# An antibody against a helical face of a GYD family protein

The surface covered by this antibody Fv lay mostly along one helix of a GYD family protein from Azospirillum, extending onto nearby loops and a strand.

Target sequence: MATFIMLTRLIQGTKAPPKSTDKIRQQLAEQIGQNCPDVEWRSSFAVLGPYDFLDIFTAPGIDAAMRVATTVRASGYAHTEIWGASELHPIDAAVRTSDPLAE

Starting design: VH: QVQLVQSGAEVKKPGASVKVSCKASGYNLYNYSTHWVRQAPGQGLEWMGWIILFTGWINYAQKVQGRVTMTADTSTSTAYMDLRSLRSDDTAVYYCARRDANPGMDVWGQGTTVTVSS VL: DIVMTQTPLSLSVTPGQPASISCKSSQSLLPKEDIYSLYWYLQKPGQPPQLLIYEASNRFSGVPDRFSGSGSGTDFTLKISRVEAEDVGIYYCMQDLQSPYTFGQGTKVEIK

Computed backbone of the complex, before any changes:
Amino acid sequence: MATFIMLTRLIQGTKAPPKSTDKIRQQLAEQIGQNCPDVEWRSSFAVLGPYDFLDIFTAPGIDAAMRVATTVRASGYAHTEIWGASELHPIDAAVRTSDPLAE
Amino acid sequence: QVQLVQSGAEVKKPGASVKVSCKASGYNLYNYSTHWVRQAPGQGLEWMGWIILFTGWINYAQKVQGRVTMTADTSTSTAYMDLRSLRSDDTAVYYCARRDANPGMDVWGQGTTVTVSS
Amino acid sequence: DIVMTQTPLSLSVTPGQPASISCKSSQSLLPKEDIYSLYWYLQKPGQPPQLLIYEASNRFSGVPDRFSGSGSGTDFTLKISRVEAEDVGIYYCMQDLQSPYTFGQGTKVEIK
Repeated sequence: MATFIMLTRLIQGTKAPPKSTDKIRQQLAEQIGQNCPDVEWRSSFAVLGPYDFLDIFTAPGIDAAMRVATTVRASGYAHTEIWGASELHPIDAAVRTSDPLAE
Repeated sequence: QVQLVQSGAEVKKPGASVKVSCKASGYNLYNYSTHWVRQAPGQGLEWMGWIILFTGWINYAQKVQGRVTMTADTSTSTAYMDLRSLRSDDTAVYYCARRDANPGMDVWGQGTTVTVSS
Repeated sequence: DIVMTQTPLSLSVTPGQPASISCKSSQSLLPKEDIYSLYWYLQKPGQPPQLLIYEASNRFSGVPDRFSGSGSGTDFTLKISRVEAEDVGIYYCMQDLQSPYTFGQGTKVEIK
């Protein structure tokens, strides 16, 4: 299982009336859960900056993560970026005395 | 076959709590939102909120915010709605419903009558 | 909150005659590219609600073709081309564009 970070920006169109954030999140979660059964959702955050949400999920590989991106894009409600991620671990004394790149 | 089976009728006094169960079969509760809708005697339908376990998201209607807790247990395939500090105007039939992104709330439980009286 | 207003609230129909139910929302529900916002339910006596129409105009699986939905913006209509005895009950429109999701008051359909 590999870790992915998904950054989502809701489409702020000229559509009237706009869908509520809760409705959009509900629909995306349902669609991802149904289309991407091998994905495990870890954390969700509302964030400050150019994105609206940051989500962390795990998946077996890049093909599964791409299905999440495709599901979000096909919905028409949001733009998304997905980043592959690896957890940083504190370097112990044994690692520091060998090679910091050997990890 | 997809179905939702709810717990039996409850009679409660004002100030008490009630916990209604909603057992899902024929589908994975984890991947669908579960909605709760109530209907007071002789009245229309009132949406109470939803939960989806896949992301852990919950949304409660403002009218019941602070008094309601929606949970679910995937190991038993059962959703729960716990309503606290009951008042006489909480007397209603309580429904659970599965929502699919398409076509929406397509499967409903049979309803659970909750009566709140002094 | 989006208020859903149904008319009429009660309707008595001779079997085989058409029926029409209006639902008006306090805000526009259907930009043309947003197809998840308006639904129709039937609650038969003693039963939970059942889905009839989703996305304003699509019949749910197993719903007879005598039922049709139409409308856009704030004005929506459910039509029954020939009312049958099994169509008796209370019809609700519902919006899920915004939280809280809201229902119309209901339209009771009876057979004369």

All structures and binding outcomes came from a computational model's assessment of each variant's interface, not from measurement. Each trial changed the best design so far, the incumbent, and was compared with it. Binder residues are marked heavy or light and numbered sequentially along each chain; unmarked residues belong to the target.

## The helix and the loop before it

Trial 1 made the change heavy His35→Gln, at a histidine that hydrogen-bonded to the target's Gln26. Binding was expected to be on par with the incumbent's, and the starting design stayed. Glutamine kept the bond, apparently serving as an equivalent polar partner.

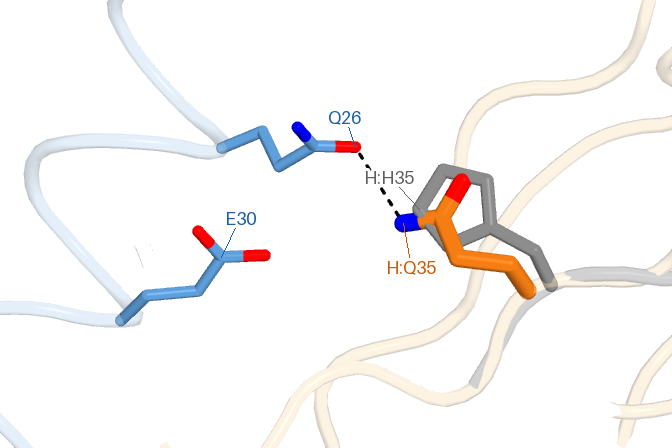
Heavy His35→Gln is shown beside Gln26 and Glu30, with the old side chain gray, the new one orange and target residues blue. In every panel, a dashed line is a polar contact in that particular model; the text follows the consensus of the predictions, so the two can differ.

Trial 2 combined light Asp34→Tyr and light Leu97→Met. The aspartate had formed a salt bridge with Lys19, and the leucine had rested against Pro17 and Lys19. According to the model, the pair likely had no effect on binding. Tyrosine found no steady partner and methionine only grazed the target, suggesting that the old contacts were dispensable.

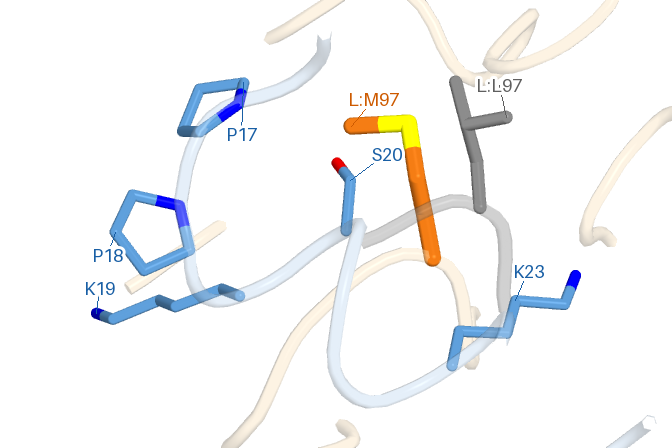
Light Leu97→Met is shown with target Pro17, Lys19, Ser20 and Lys23.

Trial 3 paired heavy Ile52→Ala with heavy Asp100→Asn. The isoleucine had lain against Ala29 and Glu30, while the aspartate had brushed Glu30 and Gln34. The model expected binding to hold. Alanine scarcely reached Ala29, so either isoleucine had contributed little or other adjustments offset its loss.

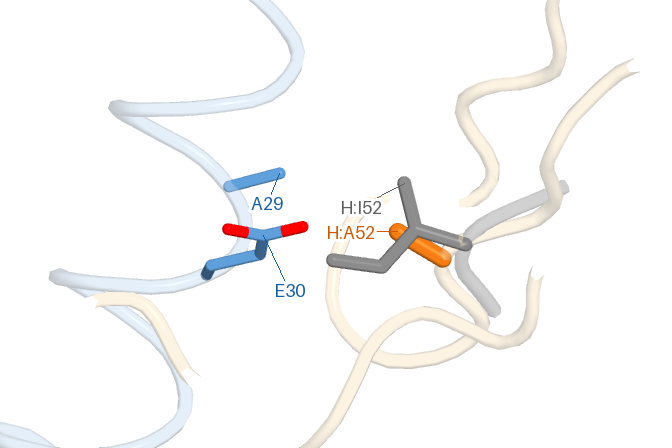
Heavy Ile52→Ala is shown with target Ala29 and Glu30.

Trial 4 introduced heavy Ser33→His and heavy Asn59→Lys, replacing hydrogen-bond partners of Glu30 and Asp22, respectively. The model suggested that the pair hindered recognition of the target. The binder could not be placed reliably, leaving each change's share unclear.

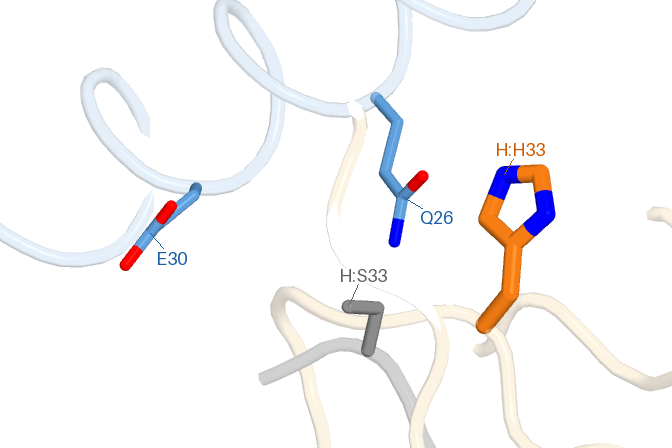
Heavy Ser33→His is shown with target Gln26 and Glu30.

Trial 5 altered that partner of Glu30 alone, through heavy Ser33→Asn. The predicted consequence was impaired binding. Again no dependable arrangement emerged. Both replacements were larger than serine, hinting that space beside Glu30 was tight.

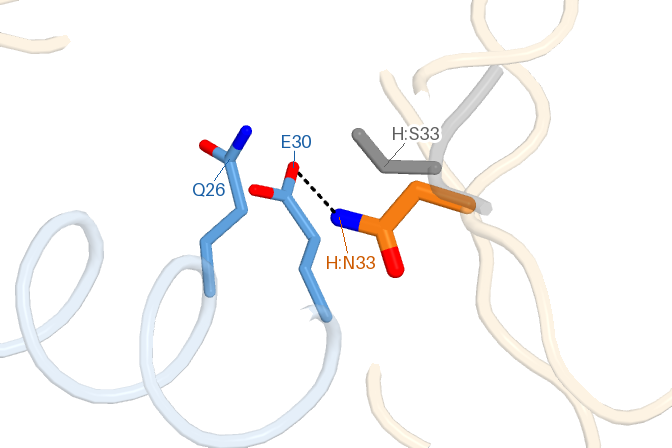
Heavy Ser33→Asn is shown with target Gln26 and Glu30.

## The helix from Lys23 to Gly33

Trial 6 made the change heavy Asn31→Tyr, where asparagine had touched Gly33. Modelled binding was level with that of the incumbent, still the starting design. Tyrosine kept that contact, leaned on Pro37 and hydrogen-bonded to its backbone, additions that brought no evident benefit.

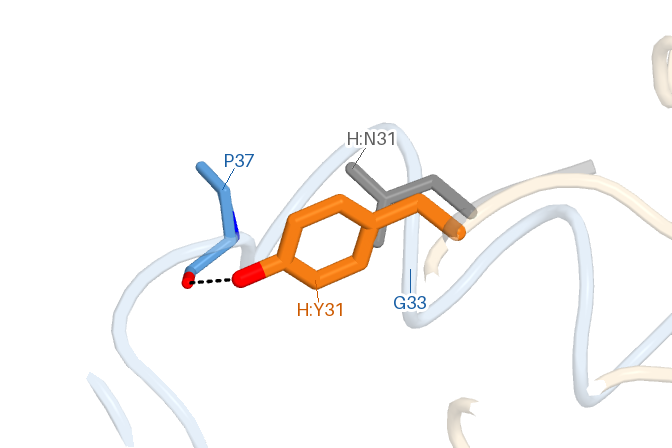
Heavy Asn31→Tyr is shown with target Gly33 and Pro37.

Trial 7 tested heavy Ile52→Phe, at the position lying against Ala29 and Glu30. Binding was expected to be far stronger than the incumbent's, and this variant took its place. Phenylalanine touched the same residues, while heavy Asn31 gained a hydrogen bond to the Gly33 backbone and light Pro31 met Lys23. Heavy His35 and heavy Trp50 lost their bonds to Gln26. A broad ring may have covered the shallow surface at Ala29 better than isoleucine or alanine, reseating the antibody.

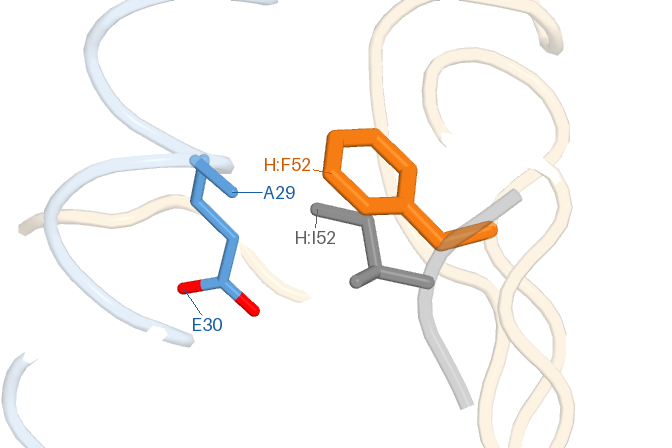
Heavy Ile52→Phe is shown with target Ala29 and Glu30.

Trial 8 introduced light Pro31→Phe, replacing the proline that now touched Lys23. By the model's account this likely enhanced binding, and it was carried forward. The ring reached Ile24 and Gln27 as well as Lys23, probably burying nonpolar surface beyond proline's reach.

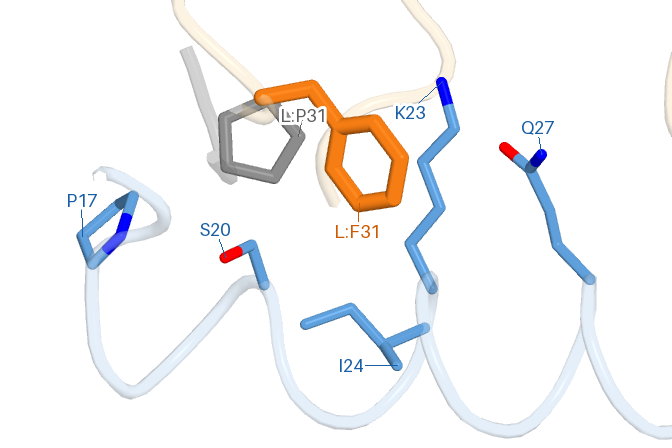
Light Pro31→Phe is shown with target Lys23, Ile24 and Gln27.

## The patch around Trp41

Trial 9 made the change heavy Thr55→Tyr, where threonine had rested on Trp41. The model expected binding to fall. Tyrosine touched Ala29 as well as Trp41, but heavy Ser33 lost its hydrogen bond to Glu30. The added bulk may have nudged the antibody out of position.

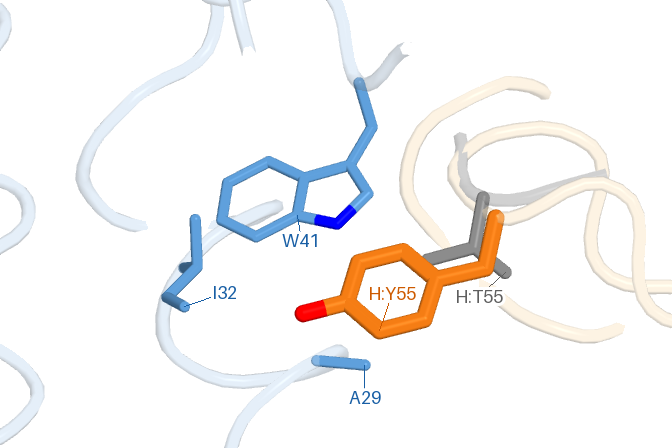
Heavy Thr55→Tyr is shown with target Ala29, Ile32 and Trp41.

Trial 10 tested heavy Phe54→Trp, at a ring nestled against Ile32, Gly33, Val39 and Trp41. The model pointed to poorer recognition. Tryptophan retained most of that packing and hydrogen-bonded to the Val39 backbone, while the bonds around Gln34 were rearranged. Accommodating the larger ring perhaps cost more than its new contacts returned.

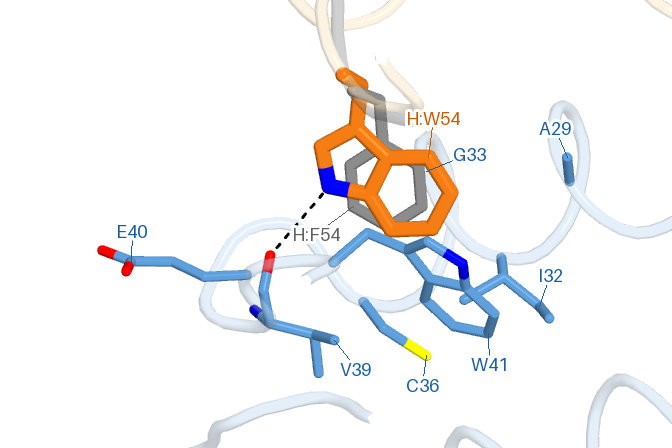
Heavy Phe54→Trp is shown with target Ile32, Gly33, Val39 and Trp41.

## The surface under light CDR3

Trial 11 changed the binder by light Asp96→Gln, at an aspartate salt-bridged to Lys23. What followed was a large predicted impairment of binding. Glutamine offered Lys23 only a backbone hydrogen bond, and light Ser37 lost its own bond to that lysine. A negative charge probably mattered all the more because the positive heavy Arg99 lay near Lys23.

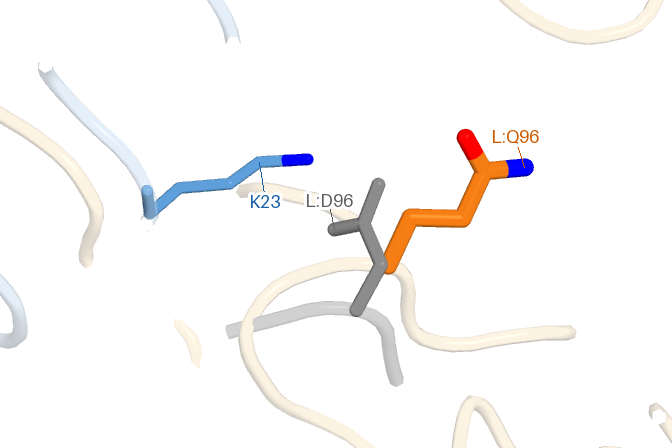
Light Asp96→Gln is shown with target Lys23.

Trial 12 introduced light Tyr101→Ser, replacing a hydrogen-bond partner of Gln26. Computed binding was worse than the incumbent's. Serine bonded to Lys23 instead, and light Ser37 ceased to do so. The shorter side chain presumably could not carry its hydroxyl as far as Gln26.

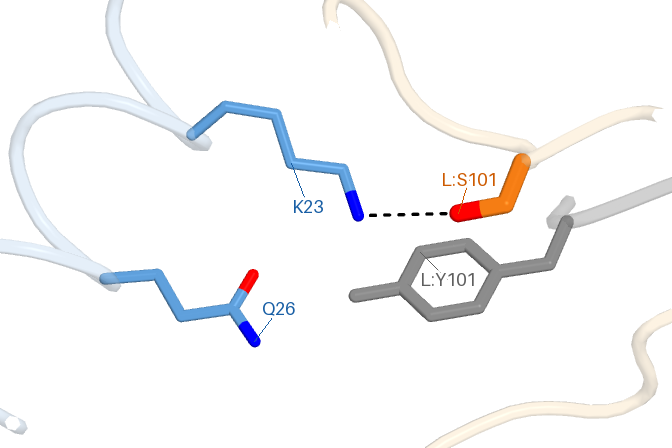
Light Tyr101→Ser is shown with target Lys23 and Gln26.

Trial 13 tested light Leu97→Gln, at a leucine then touching Ser20. Binding was expected to match the incumbent's, and the change was not kept. Glutamine merely skimmed Pro17, Lys19 and Lys23. As with methionine earlier, the position seemed to bear little load.

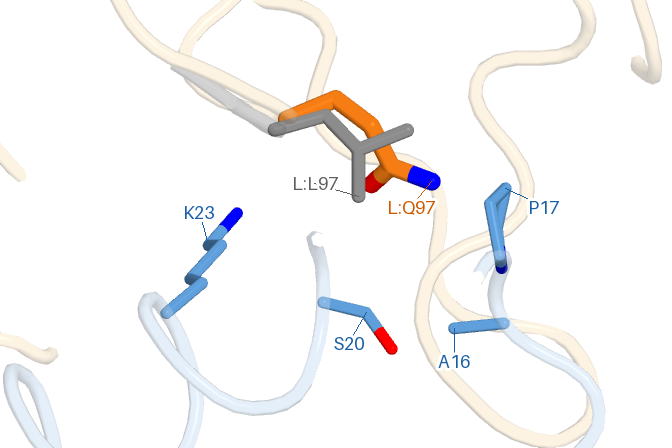
Light Leu97→Gln is shown with target Pro17, Ser20 and Lys23.

## Around Gln31 and Tyr77

Trial 14 made the change heavy Ala101→Ser, where the alanine's backbone had hydrogen-bonded to Glu30. The model indicated that binding was likely unaffected, so alanine stayed. Serine preserved that bond and added packing and a backbone bond with Gln27. Either small side chain seemed to let the main chain approach the helix.

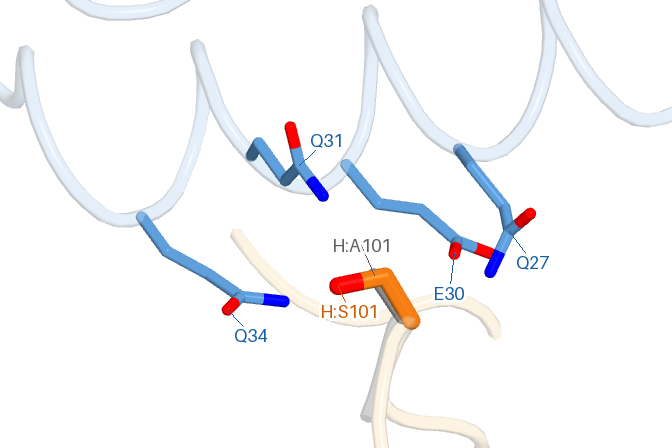
Heavy Ala101→Ser is shown with target Gln27, Glu30, Gln31 and Gln34.

Trial 15 replaced the same partner of Glu30 through heavy Ala101→Glu. The model expected binding to decline. Glutamate lay against Gln31 and hydrogen-bonded to it, but the backbone bond to Glu30 disappeared. Its length, or repulsion from Glu30, may have displaced the loop.

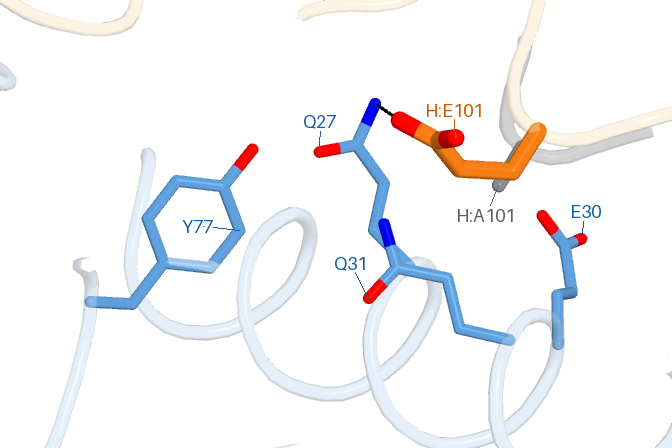
Heavy Ala101→Glu is shown with target Gln27, Glu30, Gln31 and Tyr77.

Trial 16 combined heavy Pro103→Thr and light Lys32→Phe. The proline had lacked any steady target contact, and the lysine had leaned on Tyr77. The model suggested that the pair enhanced recognition, and both changes were kept. Phenylalanine covered Gly76 and Tyr77, while threonine likewise found no steady partner. Nearby, heavy Arg99 and heavy Ala101 gained packing on Glu30 and Gln31, respectively. Aromatic contact, a relaxed heavy CDR3 or both could have been responsible, since neither change was tried alone.

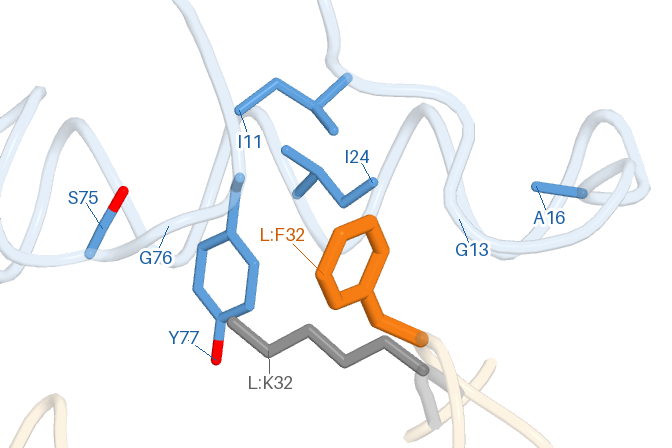
Light Lys32→Phe is shown with target Ile24, Gly76 and Tyr77.

## The interface as a whole

The best design carried heavy Ile52→Phe, heavy Pro103→Thr, light Pro31→Phe and light Lys32→Phe. Its interface was modelled with confidence, and its predicted binding was far better than the starting design's.

Final design: VH: QVQLVQSGAEVKKPGASVKVSCKASGYNLYNYSTHWVRQAPGQGLEWMGWIFLFTGWINYAQKVQGRVTMTADTSTSTAYMDLRSLRSDDTAVYYCARRDANTGMDVWGQGTTVTVSS VL: DIVMTQTPLSLSVTPGQPASISCKSSQSLLFFEDIYSLYWYLQKPGQPPQLLIYEASNRFSGVPDRFSGSGSGTDFTLKISRVEAEDVGIYYCMQDLQSPYTFGQGTKVEIK

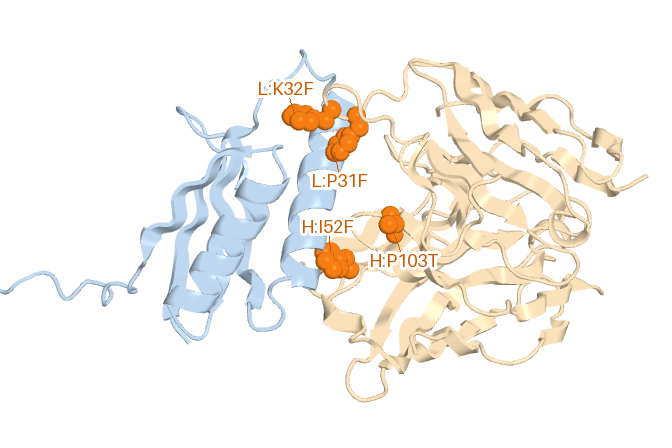
The whole final complex is shown with the target pale blue, the binder pale orange and side chains differing from the start as orange spheres.

The predictions favored phenylalanine at heavy 52 over Ala29 and Glu30, at heavy 54 beside Trp41, and at light 31 against Lys23 and Ile24. They also favored it at light 32 near Tyr77, at least together with threonine at heavy 103. Among polar contacts, they preferred aspartate at light 96 for Lys23, a small serine at heavy 33 for Glu30, and tyrosine's reach at light 101 for Gln26.

The changes to avoid, on these predictions, were neutralizing light 96, shortening light 101, enlarging heavy 33, 54 or 55, and placing a long acidic side chain at heavy 101. An added hydrogen bond did not in itself ensure better predicted binding.